Side-chain substitutions in a minibinder against a halobacterial SRPBCC protein

The starting design is a 69-residue helical minibinder that lays its first and third helices against an SRPBCC family protein from Halobacteria. All structures and binding outcomes described here come from prediction, and none has been measured.

Target sequence: MSDDDPTDVAEGGRLDRTTIQTLGRRAETHPLVDSWRFAPDRLSPRSLVISLESTPYPDAVDTARIDVHWFVTGDCYIHYVEKRGGSPFQCRWDRHPKTDTPRSHFHPPPDASGVEPSPLDDHHLEMLFAVLDWVTERVERLHDESSRSG

Starting design: MRRFRNFHEALRYFLRLAGRLSRPEPVSPELKAEILRLFRVAKRLGRNLPEEYARYFERQARILERDMR

Modelled complex:
């Protein structure tokens, strides 16, 4: 059982290690990204963990990360988690490209409990960049909310 | 050209533009120059902030040097 993976990756899927390594190497050049690693470890990876820099966030945010699961089938899950003292703020993008009815879903914040259709269905780098753009906008919203509340 | 009143405002503009450097598409010389300008402004506005911020800017400087070659 995964220690800290709230998405519960579909079991039995074969990981696309090359894709998640490419995503990690490209992500580390983004100014929001602190580091990346394979989880649980680099010998038997199940996911990519991208740790985000705390500096761009307001002080109320303790940590933030993006967890990526990417399978050789093209199925993927990209999970954003932001810890803020109380319950985490989180959301998730799912893609299932090879079905009778191709499906991409978004599980919106704050707890990823709902589901919506998502247009996020693209090349893995484009999906990474779209998520990082979303995080950039999230950081901006956090600072705007702080200004209004002050 | 936008004027910035504080460190966090300048940093947010830097983030929006510099995030494009991670993409595979080439970045125009004009955009590179603007990213460098925003970096220098944010670094100057934050020069007296805690060591965590200094480490952040040192890391970003290394990334920019690599990407601006």
């Amino acid at each position: 059982m995964s220690d800290d993976d709230p998405t519960d990756v579909a079991e039995g899927g074969r990981l696309d290690r090359t894709t998640i390594q490419t995503l990690g190497r490209r992500a580390e050049t983004h100014p929001l990204v602190d580091s990346w690693r394979f989880a649980p470890d680099r010998l038997s990876p199940r996911s990519l963990v991208i740790s985000l820099e705390s500096t761009p966030y307001p002080d109320a945010v303790d940590t933030a990360r993006i967890d990526v699961h990417w399978f050789v089938t093209g199925d993927c899950y990209i999970h954003y988690v932001e810890k803020r003292g109380g319950s985490p703020f989180q959301c998730r993008w799912d893609r299932h490209p090879k079905t009778d009815t191709p499906r991409s879903h978004f599980h919106p914040p704050p707890d990823a409990s709902g589901v919506e259709p998502s247009p996020l269905d693209d090349h893995h780098l484009e999906m990474l960049f779209a998520v990082l753009d979303w995080v950039t906008e999230r950081v901006e919203r956090l600072h705007d909310e702080s200004s209004r509340s002050g | 050209m936008r004027r910035f009143r504080n460190f966090h405002e300048a940093l947010r503009y830097f983030l929006r533009l510099a995030g494009r450097l991670s993409r595979p598409e080439p970045v125009s010389p004009e955009l590179k120059a603007e990213i460098l300008r925003l970096f220098r402004v944010a670094k100057r506005l934050g020069r007296n902030l805690p060591e965590e911020y200094a480490r952040y800017f040192e890391r970003q400087a290394r990334i920019l040097e690599r990407d601006m070659r």

On binder helix 1, L11, L15 and A18 cover a largely nonpolar patch formed by target P31, L32, T55 and P56, while R12 and R16 pair with target D144 and E140. In the following binder loop, R23 and P24 rest on target F129. From binder helix 3, Y56 and R59 make hydrogen bonds to the target backbone around P31. Below, residues belong to the binder unless identified as the target's.

Round 1 assesses L15V, whose predicted binding is far stronger than that of the starting design. Valine meets the same target residues as leucine, P31, L32 and P56, and the salt bridge from R12 to target D144 is lost. The contacts do not explain so large a gain, though a shorter side chain may let helix 1 seat more comfortably. This variant becomes the working design.

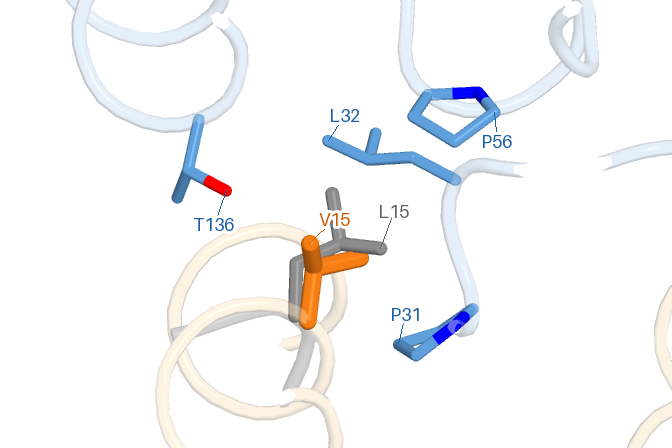
L15V beside target P31, L32 and P56, with the old side chain in gray, the new one in orange and target residues in blue. Only one of the repeated predictions is pictured each time, with dashes for its possible hydrogen bonds; the text goes by what most predictions agree on, which may be fewer bonds.

In round 2, P24F is predicted to be detrimental to binding. The loop proline lies against target F129, whereas phenylalanine reaches to target R26 and L125, and S22 picks up a contact with F129. The larger ring probably fails to make up for proline's fit or its restraint on the loop. Proline stays.

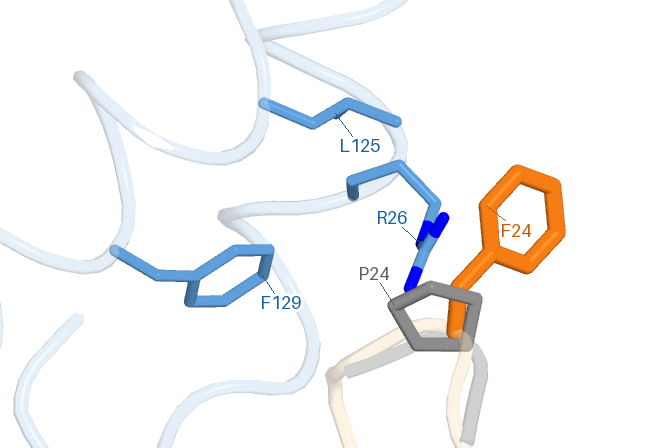
P24F with target R26, L125 and F129.

Round 3 brings F14Y+Y53V, and predicted affinity is improved. On helix 1, either ring at position 14 only grazes target P31. On helix 3, valine gives up most of the tyrosine's contact with target T55, while F7 now settles against that threonine and R12 regains target D144. Removing bulk may make room for F7, but neither substitution can be credited alone. Both enter the working design.

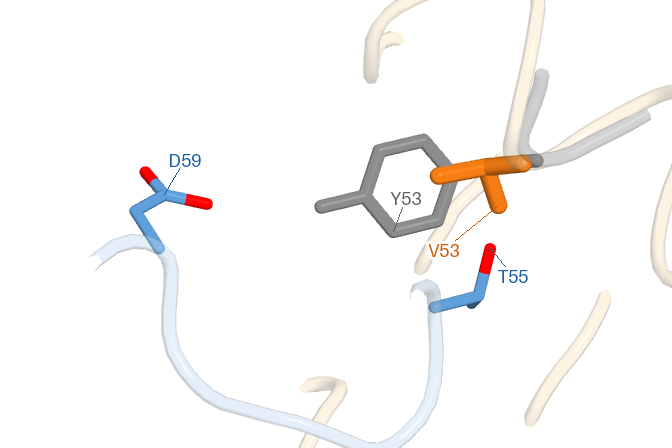
Y53V with target T55 and D59.

What H8R+R23L does in round 4 is weaken predicted binding severely. In the working design, H8 leans on target H143, and R23 lies over target F129 while pairing with target E126 and D133. The variant cannot be placed reliably, so its contacts are unknown. Leucine's inability to form salt bridges is a plausible cause, although this round cannot separate the substitutions. Neither is kept.

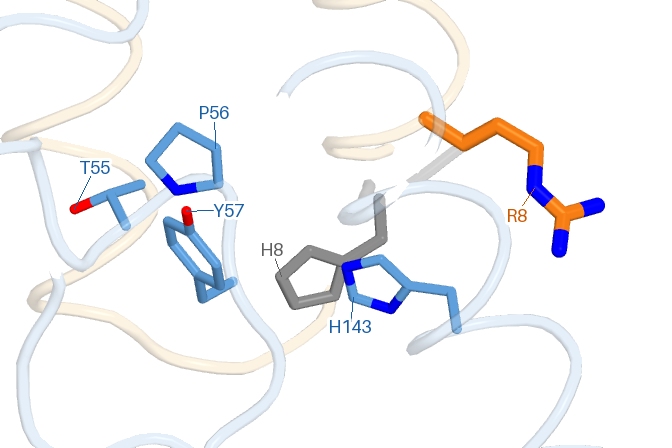
H8R, laid onto the earlier design's pose, with target T55, P56, Y57 and H143.

Round 5 examines E52A, and its computed binding is on par with that of the working design. The helix 3 glutamate skims target S54 and T55, and alanine skims only T55. There seems to be little interaction to lose, and the working design is unchanged.

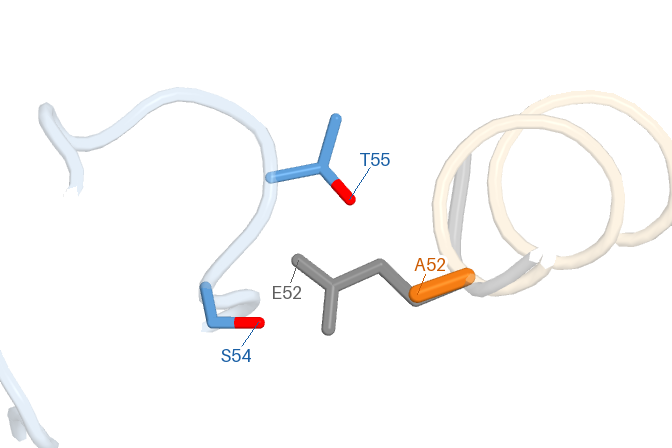
E52A with target S54 and T55.

For predicted binding, D67L in round 6 is beneficial. Near the end of helix 3, aspartate hardly reaches target T29, but leucine packs against it. S22 also gains a hydrogen bond to that threonine's backbone, while R12 again loses target D144. A nonpolar side chain probably suits the threonine's methyl group better than a carboxylate, which is costly to strip of water. D67L is carried forward.

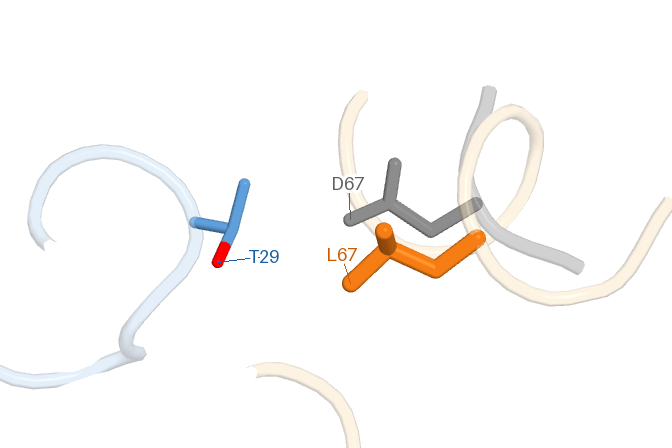
D67L with target T29.

With E52Y in round 7, expected affinity is unaltered. Tyrosine rests against target T55, which glutamate only brushed, so an added contact at this position brings no evident benefit. The substitution is not adopted.

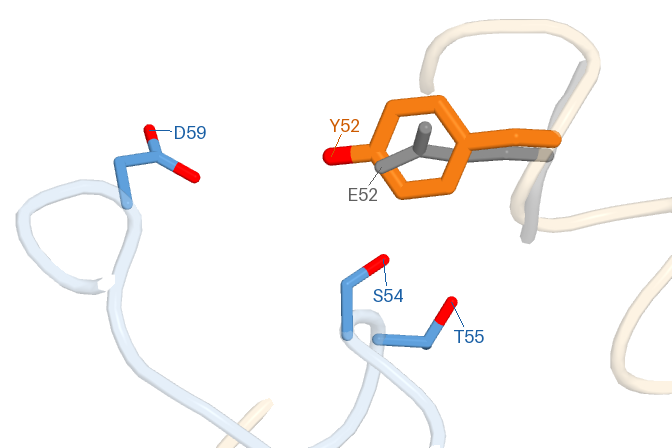
E52Y with target S54, T55 and D59.

In round 8, H8A leaves modelled binding as it is. Alanine loses most of the histidine's contact with target H143, but R12 forms a hydrogen bond to that residue and V15 gains contact with target P56. Either these compensate or the histidine contributes little. H8 is retained.

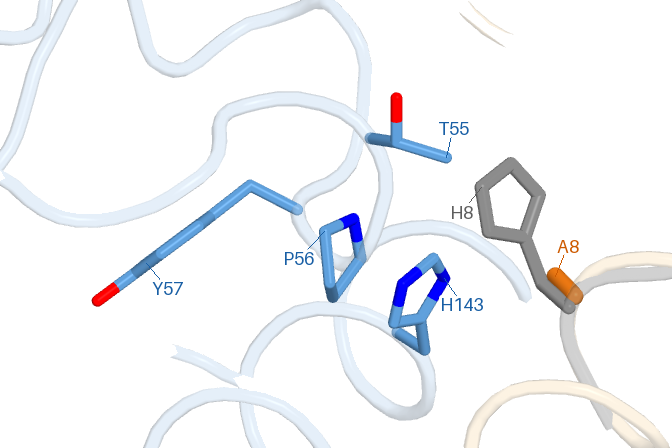
H8A with target T55, P56, Y57 and H143.

The variant in round 9 is G19A, predicted to bind about as well as the working design. The added methyl group on helix 1 fits against target H30 and P31, which glycine scarcely touched, and the salt bridge from R12 to target D144 returns. That bridge has now come and gone without tracking the outcomes, which suggests it matters little. Glycine stays.

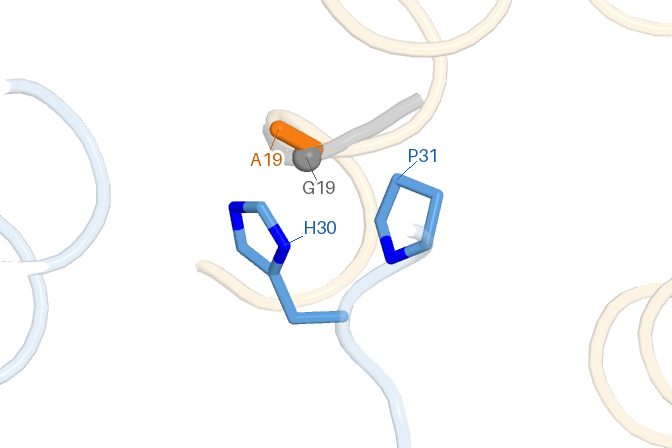
G19A with target H30 and P31.

For computed binding, R66L in round 10 is neutral. The helix 3 arginine has only glancing contact with target E28 and T29, and leucine makes no lasting contact at all. Unlike its neighbor at position 67, this leucine apparently has no target surface to cover, and it is not kept.

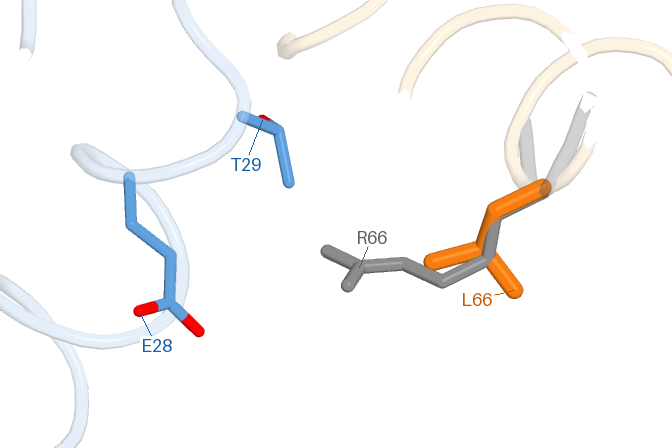
R66L with target E28 and T29.

Round 11 introduces I63K, and predicted affinity is unchanged. Isoleucine on helix 3 sits against target T29, whereas lysine donates hydrogen bonds to the backbone of target E28, H30 and V33. R59 loses its own bonds to target E28 and V33 and gains a salt bridge with target D34. Q60 gains a bond to the backbone of target P31, and S22 loses one to that of target T29. Lysine and arginine seem to compete for the same carbonyls, so the exchange roughly balances. I63 remains.

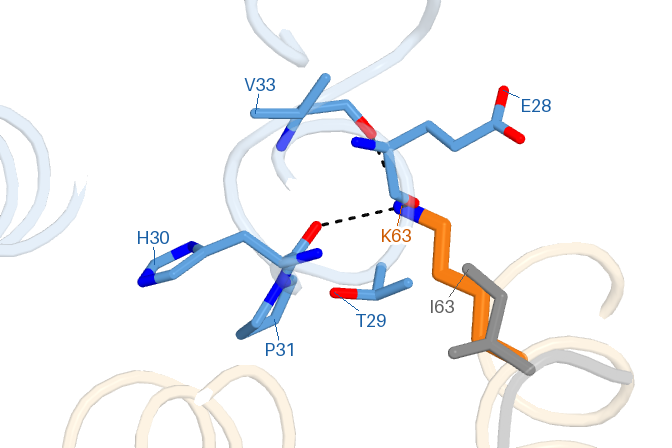
I63K with target E28, T29, H30, P31 and V33.

The effect of R23Y+R59F in round 12 is to weaken predicted binding greatly. R23 had paired with target E126 and D133, while R59 had paired with target E53 and bonded to the backbone of target E28, V33 and D34. No dependable bound arrangement emerges for the variant. Aromatic rings cannot reproduce arginine's charge or its spread of hydrogen bond donors, which probably explains the loss, though each substitution's share is unknown. Both arginines stay.

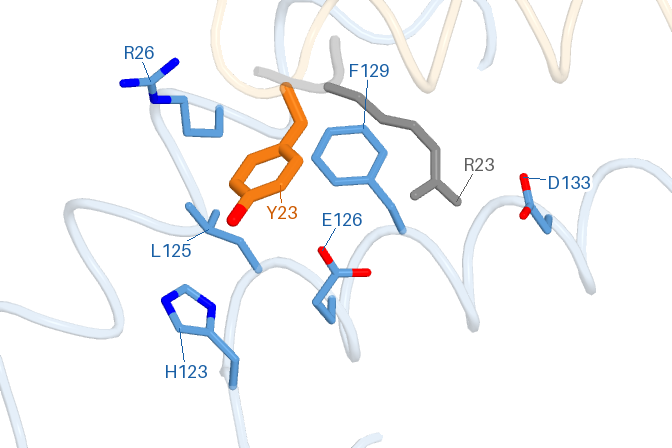
R23Y with target R26, E126, F129 and D133.

Round 13 assesses H8R alone, and its modelled binding matches that of the working design. Arginine keeps the contact with target H143 and adds a hydrogen bond to the backbone of target T55. This tolerance points to R23L as the likely cause of the loss in round 4, although the working design has since acquired D67L. H8R is not carried forward.

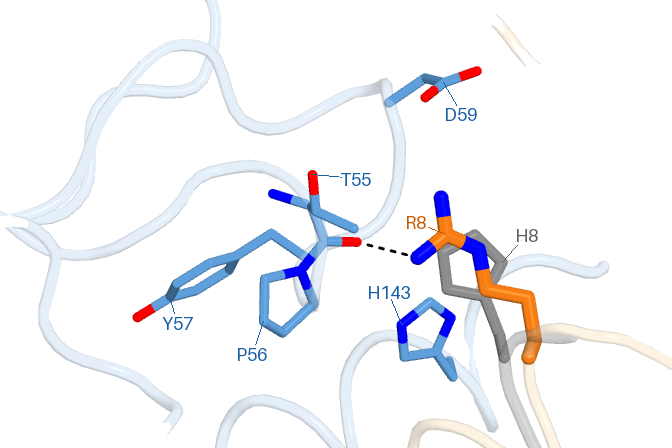
H8R with target T55, P56, Y57, D59 and H143.

In round 14, E52T is expected to be neutral for binding. Like the glutamate it replaces, threonine makes only marginal contact with target T55. Acidic, small, aromatic and polar side chains all fare alike here, as would fit a position at the rim of the interface. E52 remains.

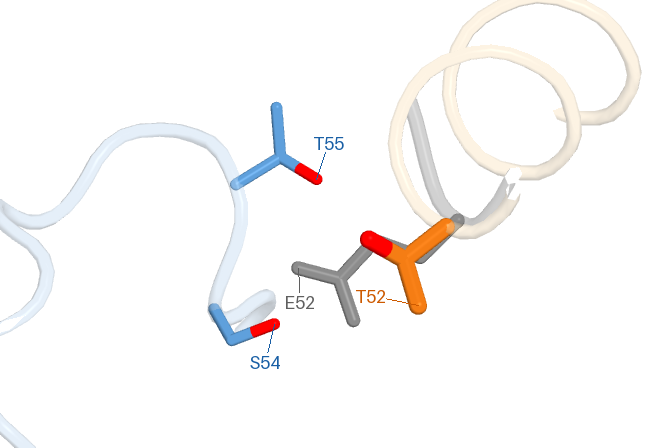
E52T with target S54 and T55.

Round 15 combines R16Y+V53L, and predicted affinity is compromised. Position 16 trades its salt bridge with target E140 for contact with target T136. Leucine at position 53 reaches target T55, and F7 loses its contact there, reversing the shift seen in round 3. The lost charge pair, the displacement of F7 or both could be responsible. Neither substitution is kept.

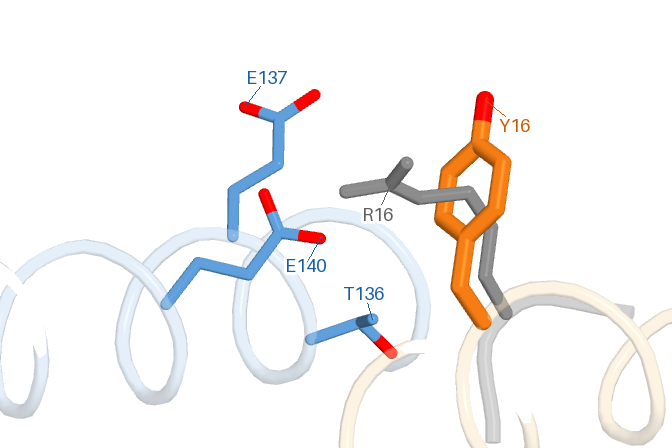
R16Y with target T136, E137 and E140.

In round 16, S22N leaves computed binding where it was. At the end of helix 1, both residues bond to target T29 and, through their own backbone, to target R26. Asparagine gives up serine's bonds to the backbone of target T29 and H30, bonds to that of target R26 instead, and lies against target R26 and H30. E25 also ceases to sit near the like-charged target E126. These changes appear to cancel, and serine stays.

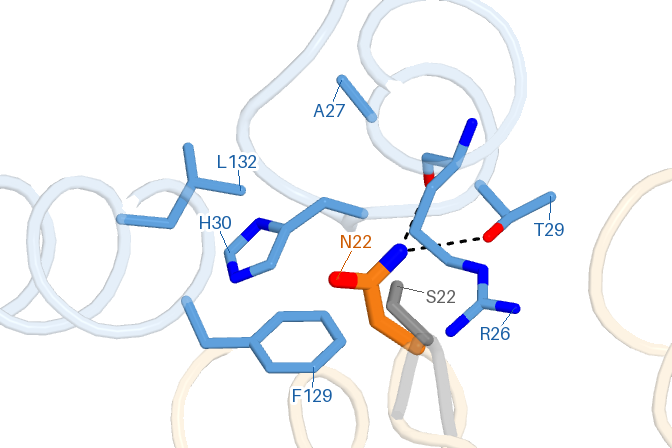
S22N with target R26, T29, H30 and F129.

Round 17 examines R2P, whose predicted binding is level with that of the working design. Neither residue makes a persistent contact with the target from this loop at the binder's amino terminus, which fits the lack of effect. R2 is retained.

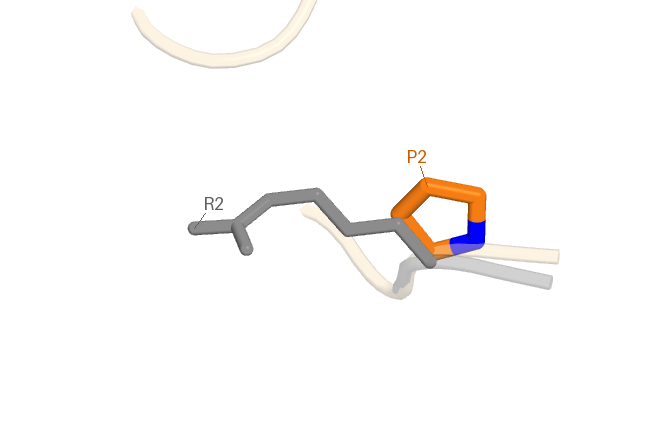
R2P, with no target residue near enough to draw.

The best design overall is the working design reached in round 6, carrying F14Y+L15V+Y53V+D67L. Its interface is modelled with confidence, and it is predicted to bind far better than the starting design.

Final design: MRRFRNFHEALRYYVRLAGRLSRPEPVSPELKAEILRLFRVAKRLGRNLPEEVARYFERQARILERLMR

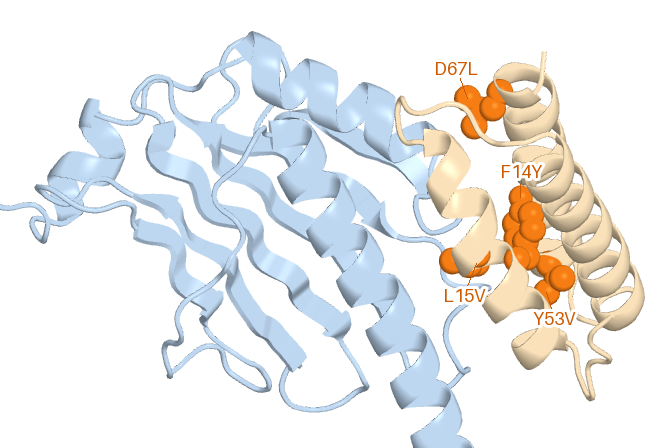
The whole final complex, with the target in pale blue, the binder in pale orange and the side chains that differ from the start as orange spheres.

Against this target, the predictions favor a closely fitted nonpolar center. Binder F7, L11, V15, A18 and Y56 cover target P31, L32, T55 and P56, and the clearest single preference is for valine over leucine at position 15. Target T29 is better served by leucine than aspartate at position 67. Valine at position 53 is favored in company with tyrosine at 14, possibly because it leaves target T55 open to F7.

Around that center, the predictions favor arginines facing the target's acids: R16 at target E140, R23 at target E126 and D133, and R59 at target E53 and the nearby backbone. The evidence for each comes from paired substitutions, but every variant that replaced one with a leucine or an aromatic residue fared worse. Such replacements are best avoided, as is exchanging P24, which rests on target F129, for phenylalanine. Positions 22 and 63 accept alternatives that form hydrogen bonds, and positions 2, 8, 19, 52 and 66 tolerate the individual substitutions tried, with no predicted reward merely for adding contact.